Student: The target is the ARID domain of Schizosaccharomyces pombe Lid2: YEKNYDYFKKLKAFHESRGLYFYHPPIIGNRPVDFLRLRNAISKFTNSGSSLNNEILHKVIIYLRLEDTKEVRQVLTRCYDRYIKPFERDSS
The starting nanobody is: QLQLVESGGGLVQAGGSMRLSCAASGSITYYYMGWHRQAPGKQRELVAAIWVEFTYYDDSVKGRFTISRDNTKNTVYLQMNSLKVEDTAVYYCARQDFLPGGPPYWGQGTQVTVSS

Modelled complex:
């Protein structure tokens, strides 16, 4: 849990330095999304910097033990494309 | 084994205030701690949550309820102001895992009844 918090802080600092502000992890079905676990789940099924296609997104959803709904797909895609992918691409 | 014990519930008139407490038997520092409520015949709903310094509120309670914590006491609080009859429910403290974690740990609940 400390690793999740540390990752979240780094992610937040990266984006705030670029003018994107967020105050809390996204919530799906009353549960917060762990950005670190989401990043790690995505990396099992695709390379860094790739877009999420529907097939990969389904595999990630099953890995995360979520229901595969339109709302879940939209939130996870936004989390990856908007927050995780720019950060992971730009970190060295 | 984690134990969560709620206290502070009771009967209050509409417009009144009440503070709920949730004492945890273990550390809460990096855990997602939430207050949920369940009215008779309804689904349990997330009301407020705190994760380290970050907070979440359901739209129905924004500006009226405040979640806080004291890590040295492993205790989470819910300050409820401007209470309405529709806030009547059993309030449950929870320690939730982030996705894809396991099910929440729940307290026993404390009844909050708001009379007109």
């Amino acid at each position: 849990y400390e690793k999740n918090y540390d990752y979240f802080k780094k992610l937040k600092a990266f984006h705030e330095s670029r003018g994107l502000y967020f105050y809390h992890p996204p919530i799906i079905g009353n549960r917060p999304v762990d950005f670190l676990r989401l990043r790690n789940a995505i990396s099992k099924f695709t390379n860094s910097g790739s877009s999420l296609n529907n097939e990969i997104l389904h595999k990630v959803i099953i890995y995360l033990r979520l229901e595969d709904t339109k709302e879940v797909r939209q939130v996870l895609t936004r989390c990856y494309d908007r927050y995780i992918k720019p950060f992971e691409r730009d970190s060295s | 084994q984690l134990q969560l014990v709620e206290s502070g519930g009771g009967l209050v008139q509409a417009g009144g205030s009440m503070r709920l407490s949730c004492a945890a038997s273990g550390s809460i520092t990096y855990y997602y701690m939430g207050w949920h409520r369940q009215a008779p015949g309804k689904q349990r709903e997330l009301v407020a949550a705190i994760w380290v310094e970050f907070t979440y509120y359901d739209d129905s309670v924004k500006g009226r309820f405040t979640i806080s914590r004291d890590n040295t006491k492993n205790t989470v609080y819910l300050q409820m102001n401007s209470l309405k009859v529709e806030d009547t429910a059993v309030y449950y403290c929870a320690r939730q895992d982030f996705l894809p974690g396991g099910p929440p740990y729940w307290g026993q609940g404390t009844q909050v009844t708001v009379s007109s």

Tutor: Every structure and binding outcome here comes from prediction, not measurement.

Student: What do Leu99Ala and Pro100Gly do in the binder's CDR3?

Tutor: The modelled interaction gets much stronger, and this variant becomes the working design. Ala99 gives up leucine's packing against target Ile28 and Leu66, but its backbone keeps a hydrogen bond to Pro32 and adds one to Arg37. Gly100 only grazes target Arg37 and Leu64, where proline rested. A smaller, more flexible loop may settle better, though neither mutation can be credited alone.

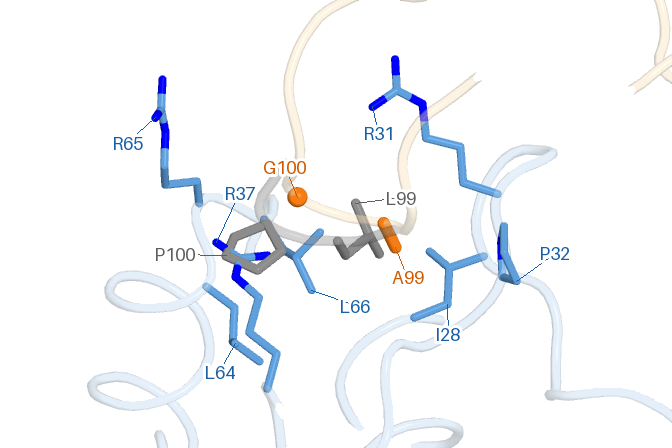
Leu99Ala and Pro100Gly near target Pro32 and Arg37, with old side chains gray, new ones orange and target residues blue. Each close-up shows one of several predicted models, with close polar atoms joined by dashes; only those that persist from model to model count as bonds in the text.

Student: What about Tyr32Phe in CDR1?

Tutor: Predicted binding is essentially unchanged, so Tyr32 stays. Phenylalanine loses the hydrogen bond and packing with target His24, but still meets Pro32 and adds Ile27. The hydroxyl seems dispensable.

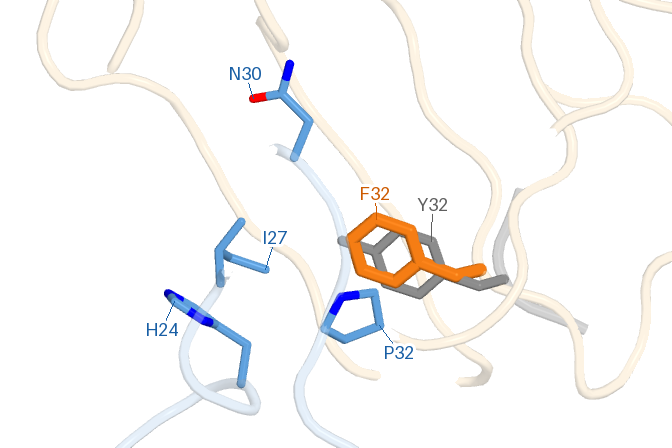
Tyr32Phe beside target His24, Ile27 and Pro32.

Student: And Gly100Trp?

Tutor: It is computed to be highly unfavorable. Where glycine made little contact, tryptophan lies against target Val33, Arg37, Leu38, Leu66 and Leu76. However, binder Phe98 and Ala99 lose packing on target Val33 and Arg31, respectively, suggesting that the loop shifts to accommodate it.

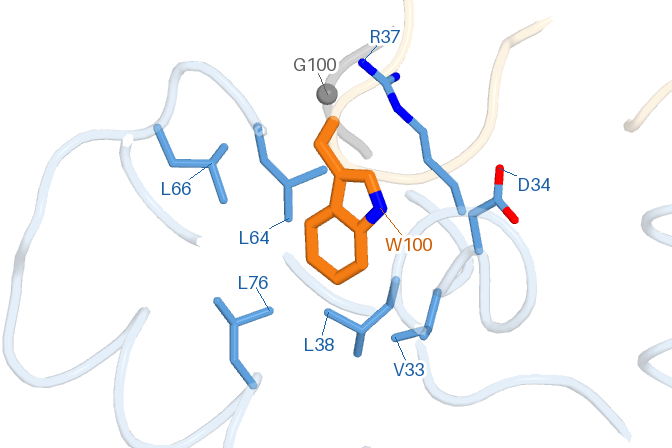
Gly100Trp among target Val33, Arg37, Leu38, Leu66 and Leu76.

Student: How does Tyr30Leu in CDR1 fare with Trp51Gln in CDR2?

Tutor: The predicted effect is strongly negative. Tyr30 covered target Tyr1, Glu2 and Tyr5, while Trp51 covered target Asn4, Tyr5, Phe8 and Pro25. Losing that aromatic surface is a plausible cause, but the variant cannot be placed reliably, so its new contacts are unknown.

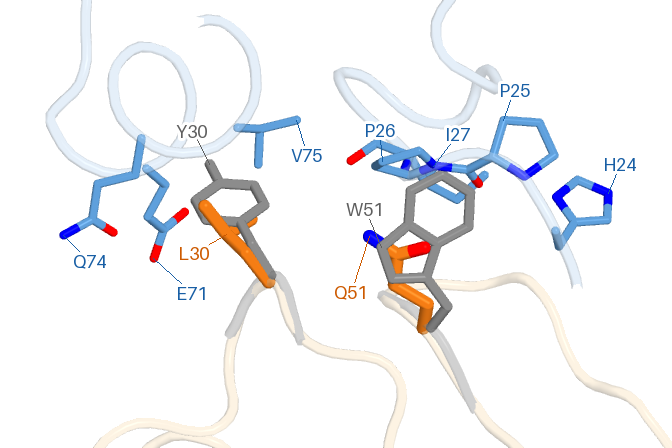
Tyr30Leu and Trp51Gln, with the old binder laid onto the new pose and target His24, Pro25 and Glu71 drawn.

Student: What happens with Tyr56Ser in CDR2 and Pro103Tyr in CDR3?

Tutor: Together they are predicted to diminish binding. Tyr56 rested on target His24 and Ile27, whereas serine scarcely reaches His24. Position 103 only skims target Arg31 with either side chain, so the lost ring at 56 is the likelier cause.

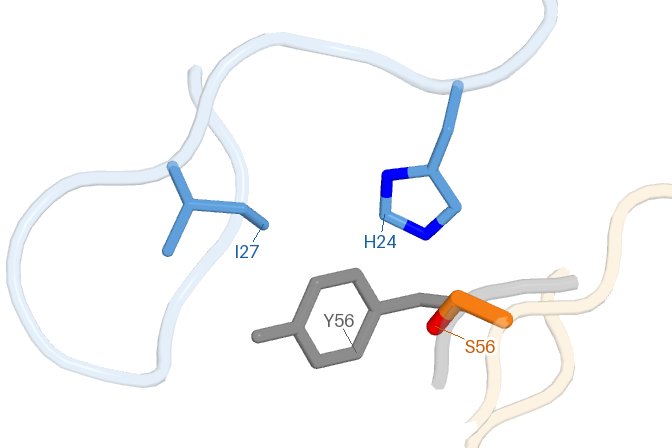
Tyr56Ser beside target His24 and Ile27.

Student: And Gln96Asn with Gly101Asp, both in CDR3?

Tutor: The modelled interaction gets weaker. The shorter Asn96 loses glutamine's hydrogen bond to the backbone of target Asn30. Gly101 bonded through its backbone to target Arg31; aspartate instead forms a salt bridge with target Arg37 but sits near Asp34, whose like charge may offset the gain.

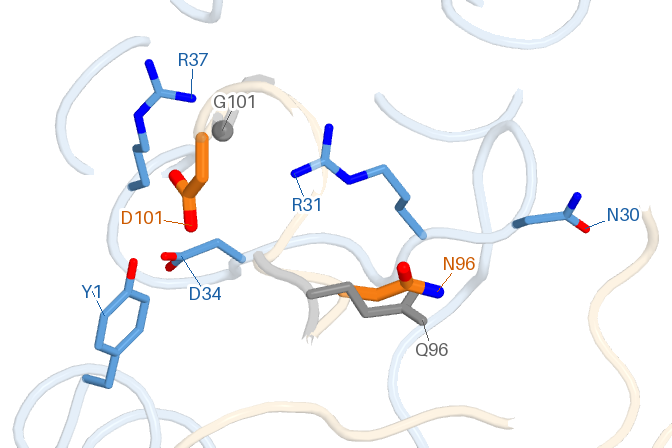
Gln96Asn and Gly101Asp near target Asn30, Asp34 and Arg37.

Student: What does Gly100Gln do?

Tutor: It is predicted to diminish binding sharply. Glutamine adds hydrogen bonds involving target Asp34, Arg37 and Arg65, yet binder Gln96 loses its bond to target Asn30, and binder Phe98 leaves target Val33. As with tryptophan, a side chain here may disturb the loop's shape.

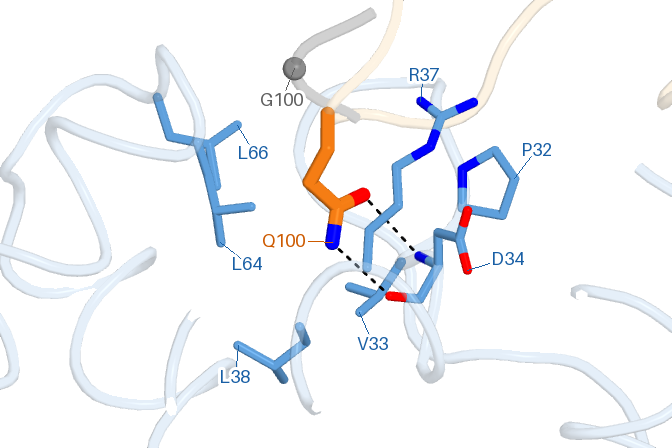
Gly100Gln near target Asp34, Arg37 and Leu64.

Student: How about Val52Leu in CDR2 with Gly102Glu in CDR3?

Tutor: The predicted effect is about neutral, and neither is kept. Leucine sits on target Tyr5 as valine did, and position 102 retains its bond to target Arg31, which needs only the backbone. Elsewhere, the framework gains bonds to target Asn30 while binder Tyr30 loses contacts, perhaps an even trade.

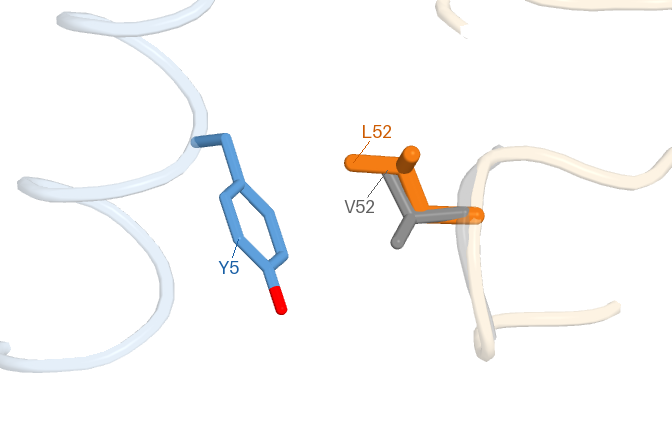
Val52Leu beside target Tyr5.

Student: What comes of Tyr32Leu with Glu53Val in CDR2?

Tutor: This pair is computed to be very unfavorable. Leu32 keeps target Pro32 but loses His24. Glu53 had a hydrogen bond and packing with target Tyr5, plus a salt bridge to Lys9; valine merely brushes Lys12. Binder Trp51 also leaves target Asn4 and Tyr5, so the polar contacts may help position CDR2.

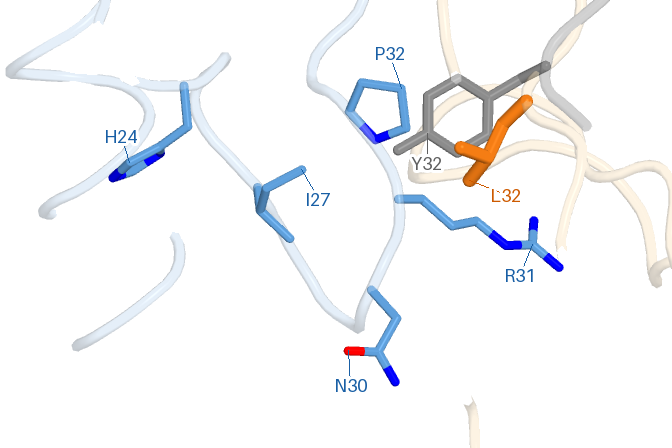
Tyr32Leu near target His24 and Pro32.

Student: And Phe54Ile in CDR2?

Tutor: The modelled interaction gets slightly stronger, and Ile54 joins the working design. It keeps target Tyr5 and Phe8 while exchanging Lys9 and Lys12 for His24. A compact, branched hydrophobe may fit a little better among those rings.

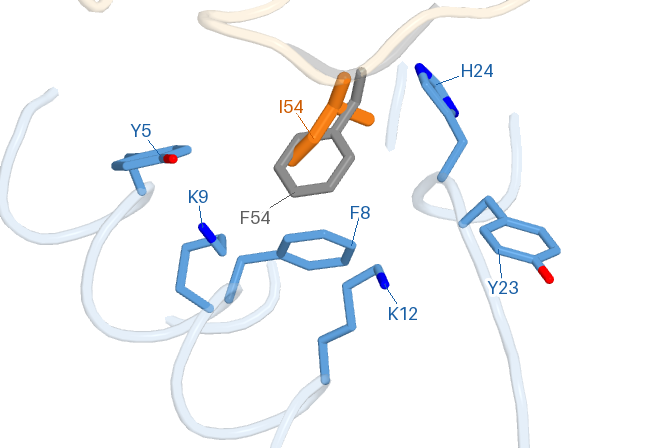
Phe54Ile among target Tyr5, Phe8, Lys9, Lys12 and His24.

Student: What is the effect of Gly100Leu?

Tutor: The predicted effect is negative, and large. Leucine contacts target Arg65 and bonds through its backbone to Arg37, both of which glycine only grazed. Meanwhile binder Tyr30 and Gln96 lose hydrogen bonds. Aromatic, polar and aliphatic replacements all fare poorly, which points to glycine's size or backbone freedom.

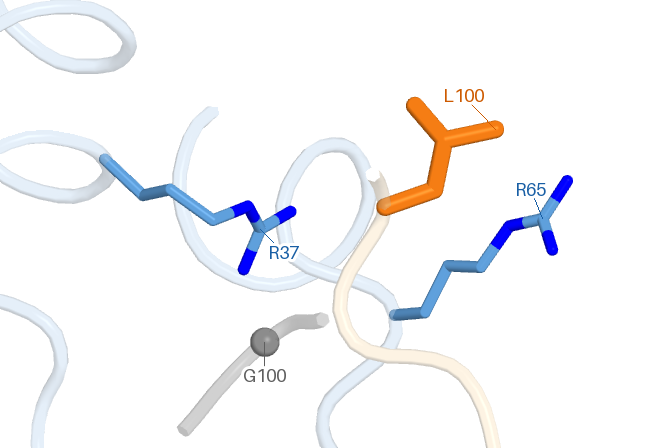
Gly100Leu near target Arg37 and Arg65, with the old binder laid onto the new pose.

Student: How does Tyr32Asp do with Gly102Glu?

Tutor: The combination is computed to be unfavorable. Asp32 touches target Pro32 but loses His24, while Glu102 preserves the backbone bond to target Arg31. Since Gly102Glu was tolerated alongside Val52Leu, replacing the ring at 32 with a charge is the more probable cause.

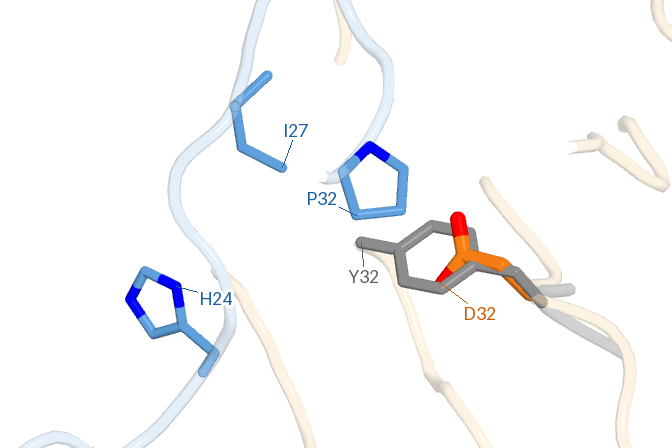
Tyr32Asp beside target His24, Ile27 and Pro32.

Student: What about Ala99Leu with Gly100Tyr?

Tutor: That makes the modelled interaction weaker. Leu99 adds packing on target Ile28, Val33 and Leu66, and Tyr100 lies against target Asp34, Arg37, Leu64 and Leu66. But position 99 loses its backbone bond to target Arg37. Loop geometry again appears to matter more than extra packing.

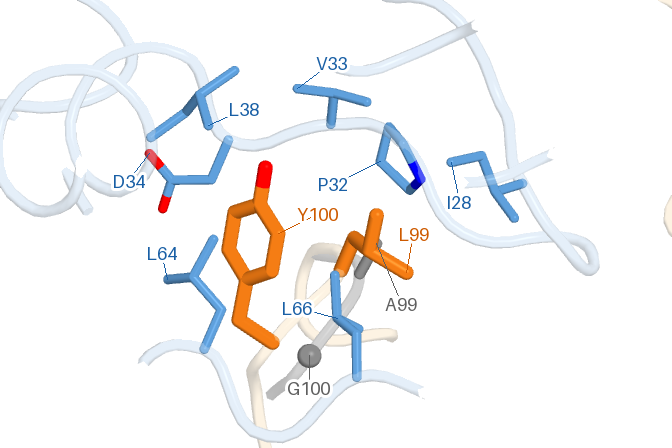
Ala99Leu and Gly100Tyr near target Ile28, Val33, Asp34 and Leu66.

Student: And Glu53Tyr with Ala99Trp?

Tutor: They are predicted to diminish binding greatly. Tyrosine lacks the charge that paired Glu53 with target Lys9, and tryptophan may crowd the spot where alanine met target Arg31 and Pro32. The modelled arrangement is too uncertain to confirm either idea.

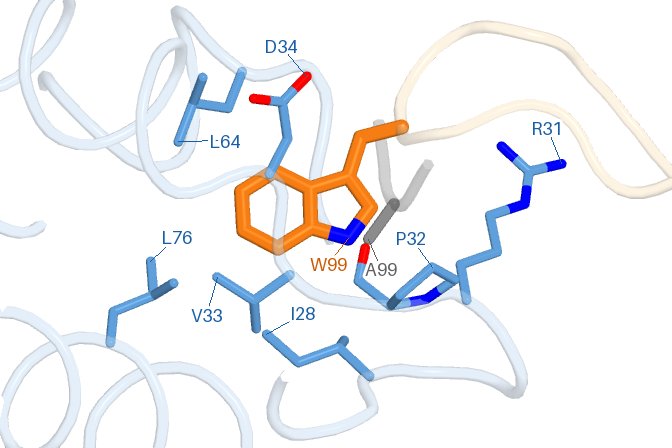
Ala99Trp with target Ile28, Arg31 and Pro32.

Student: What do Val52Tyr and Gln96Leu do?

Tutor: They are predicted to boost binding, and both enter the working design. Tyr52 rests on target Tyr5 as valine did, possibly offering a broader surface. Leu96 gives up the hydrogen bond to target Asn30 and hardly contacts it. The contacts do not clearly explain the gain or show which mutation supplies it.

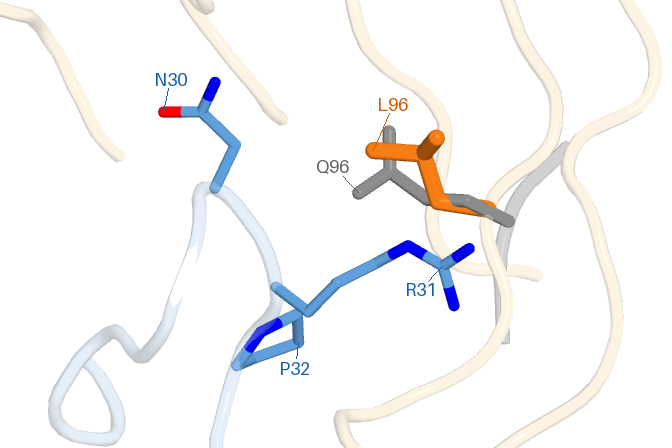
Gln96Leu near target Asn30, Arg31 and Pro32.

Student: Which design is best overall?

Tutor: The one carrying Val52Tyr, Phe54Ile, Gln96Leu, Leu99Ala and Pro100Gly. Its modelled interaction is far stronger than the starting nanobody's, and its interface is predicted with confidence. Its sequence is: QLQLVESGGGLVQAGGSMRLSCAASGSITYYYMGWHRQAPGKQRELVAAIWYEITYYDDSVKGRFTISRDNTKNTVYLQMNSLKVEDTAVYYCARLDFAGGGPPYWGQGTQVTVSS

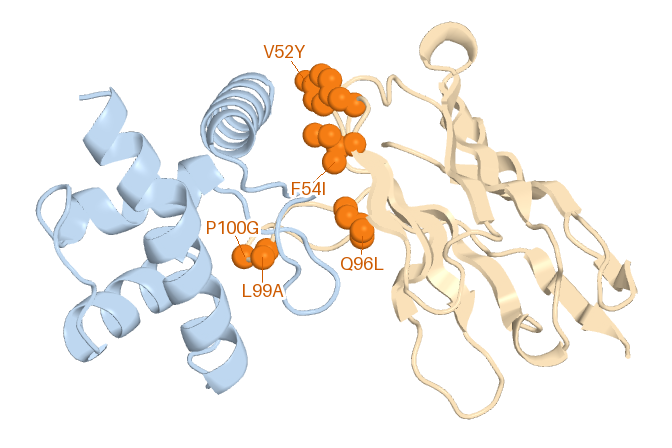
The final complex, with the target pale blue, the binder pale orange and side chains that differ from the start as orange spheres.

Student: So what does this target want from a binder?

Tutor: The predictions favor aromatic and hydrophobic side chains on the target helix bearing Tyr5 and Phe8, supplied by binder Trp51, Tyr52 and Ile54, with acidic Glu53 pairing with target Lys9. They also favor rings at binder positions 32 and 56, against the target loop containing His24, Ile27 and Pro32. Much of this rests on paired mutations, so individual roles are inferred.

In CDR3, they favor Phe98 lying across target Pro32 to Asp34, a small Ala99 making backbone hydrogen bonds, and, most clearly, glycine at 100. They argue against enlarging 99 or 100 and, more tentatively, against removing the rings at 32, 51 or 56, losing the charge at 53, or placing an acid near target Asp34. Added contacts alone do not reliably improve predicted binding.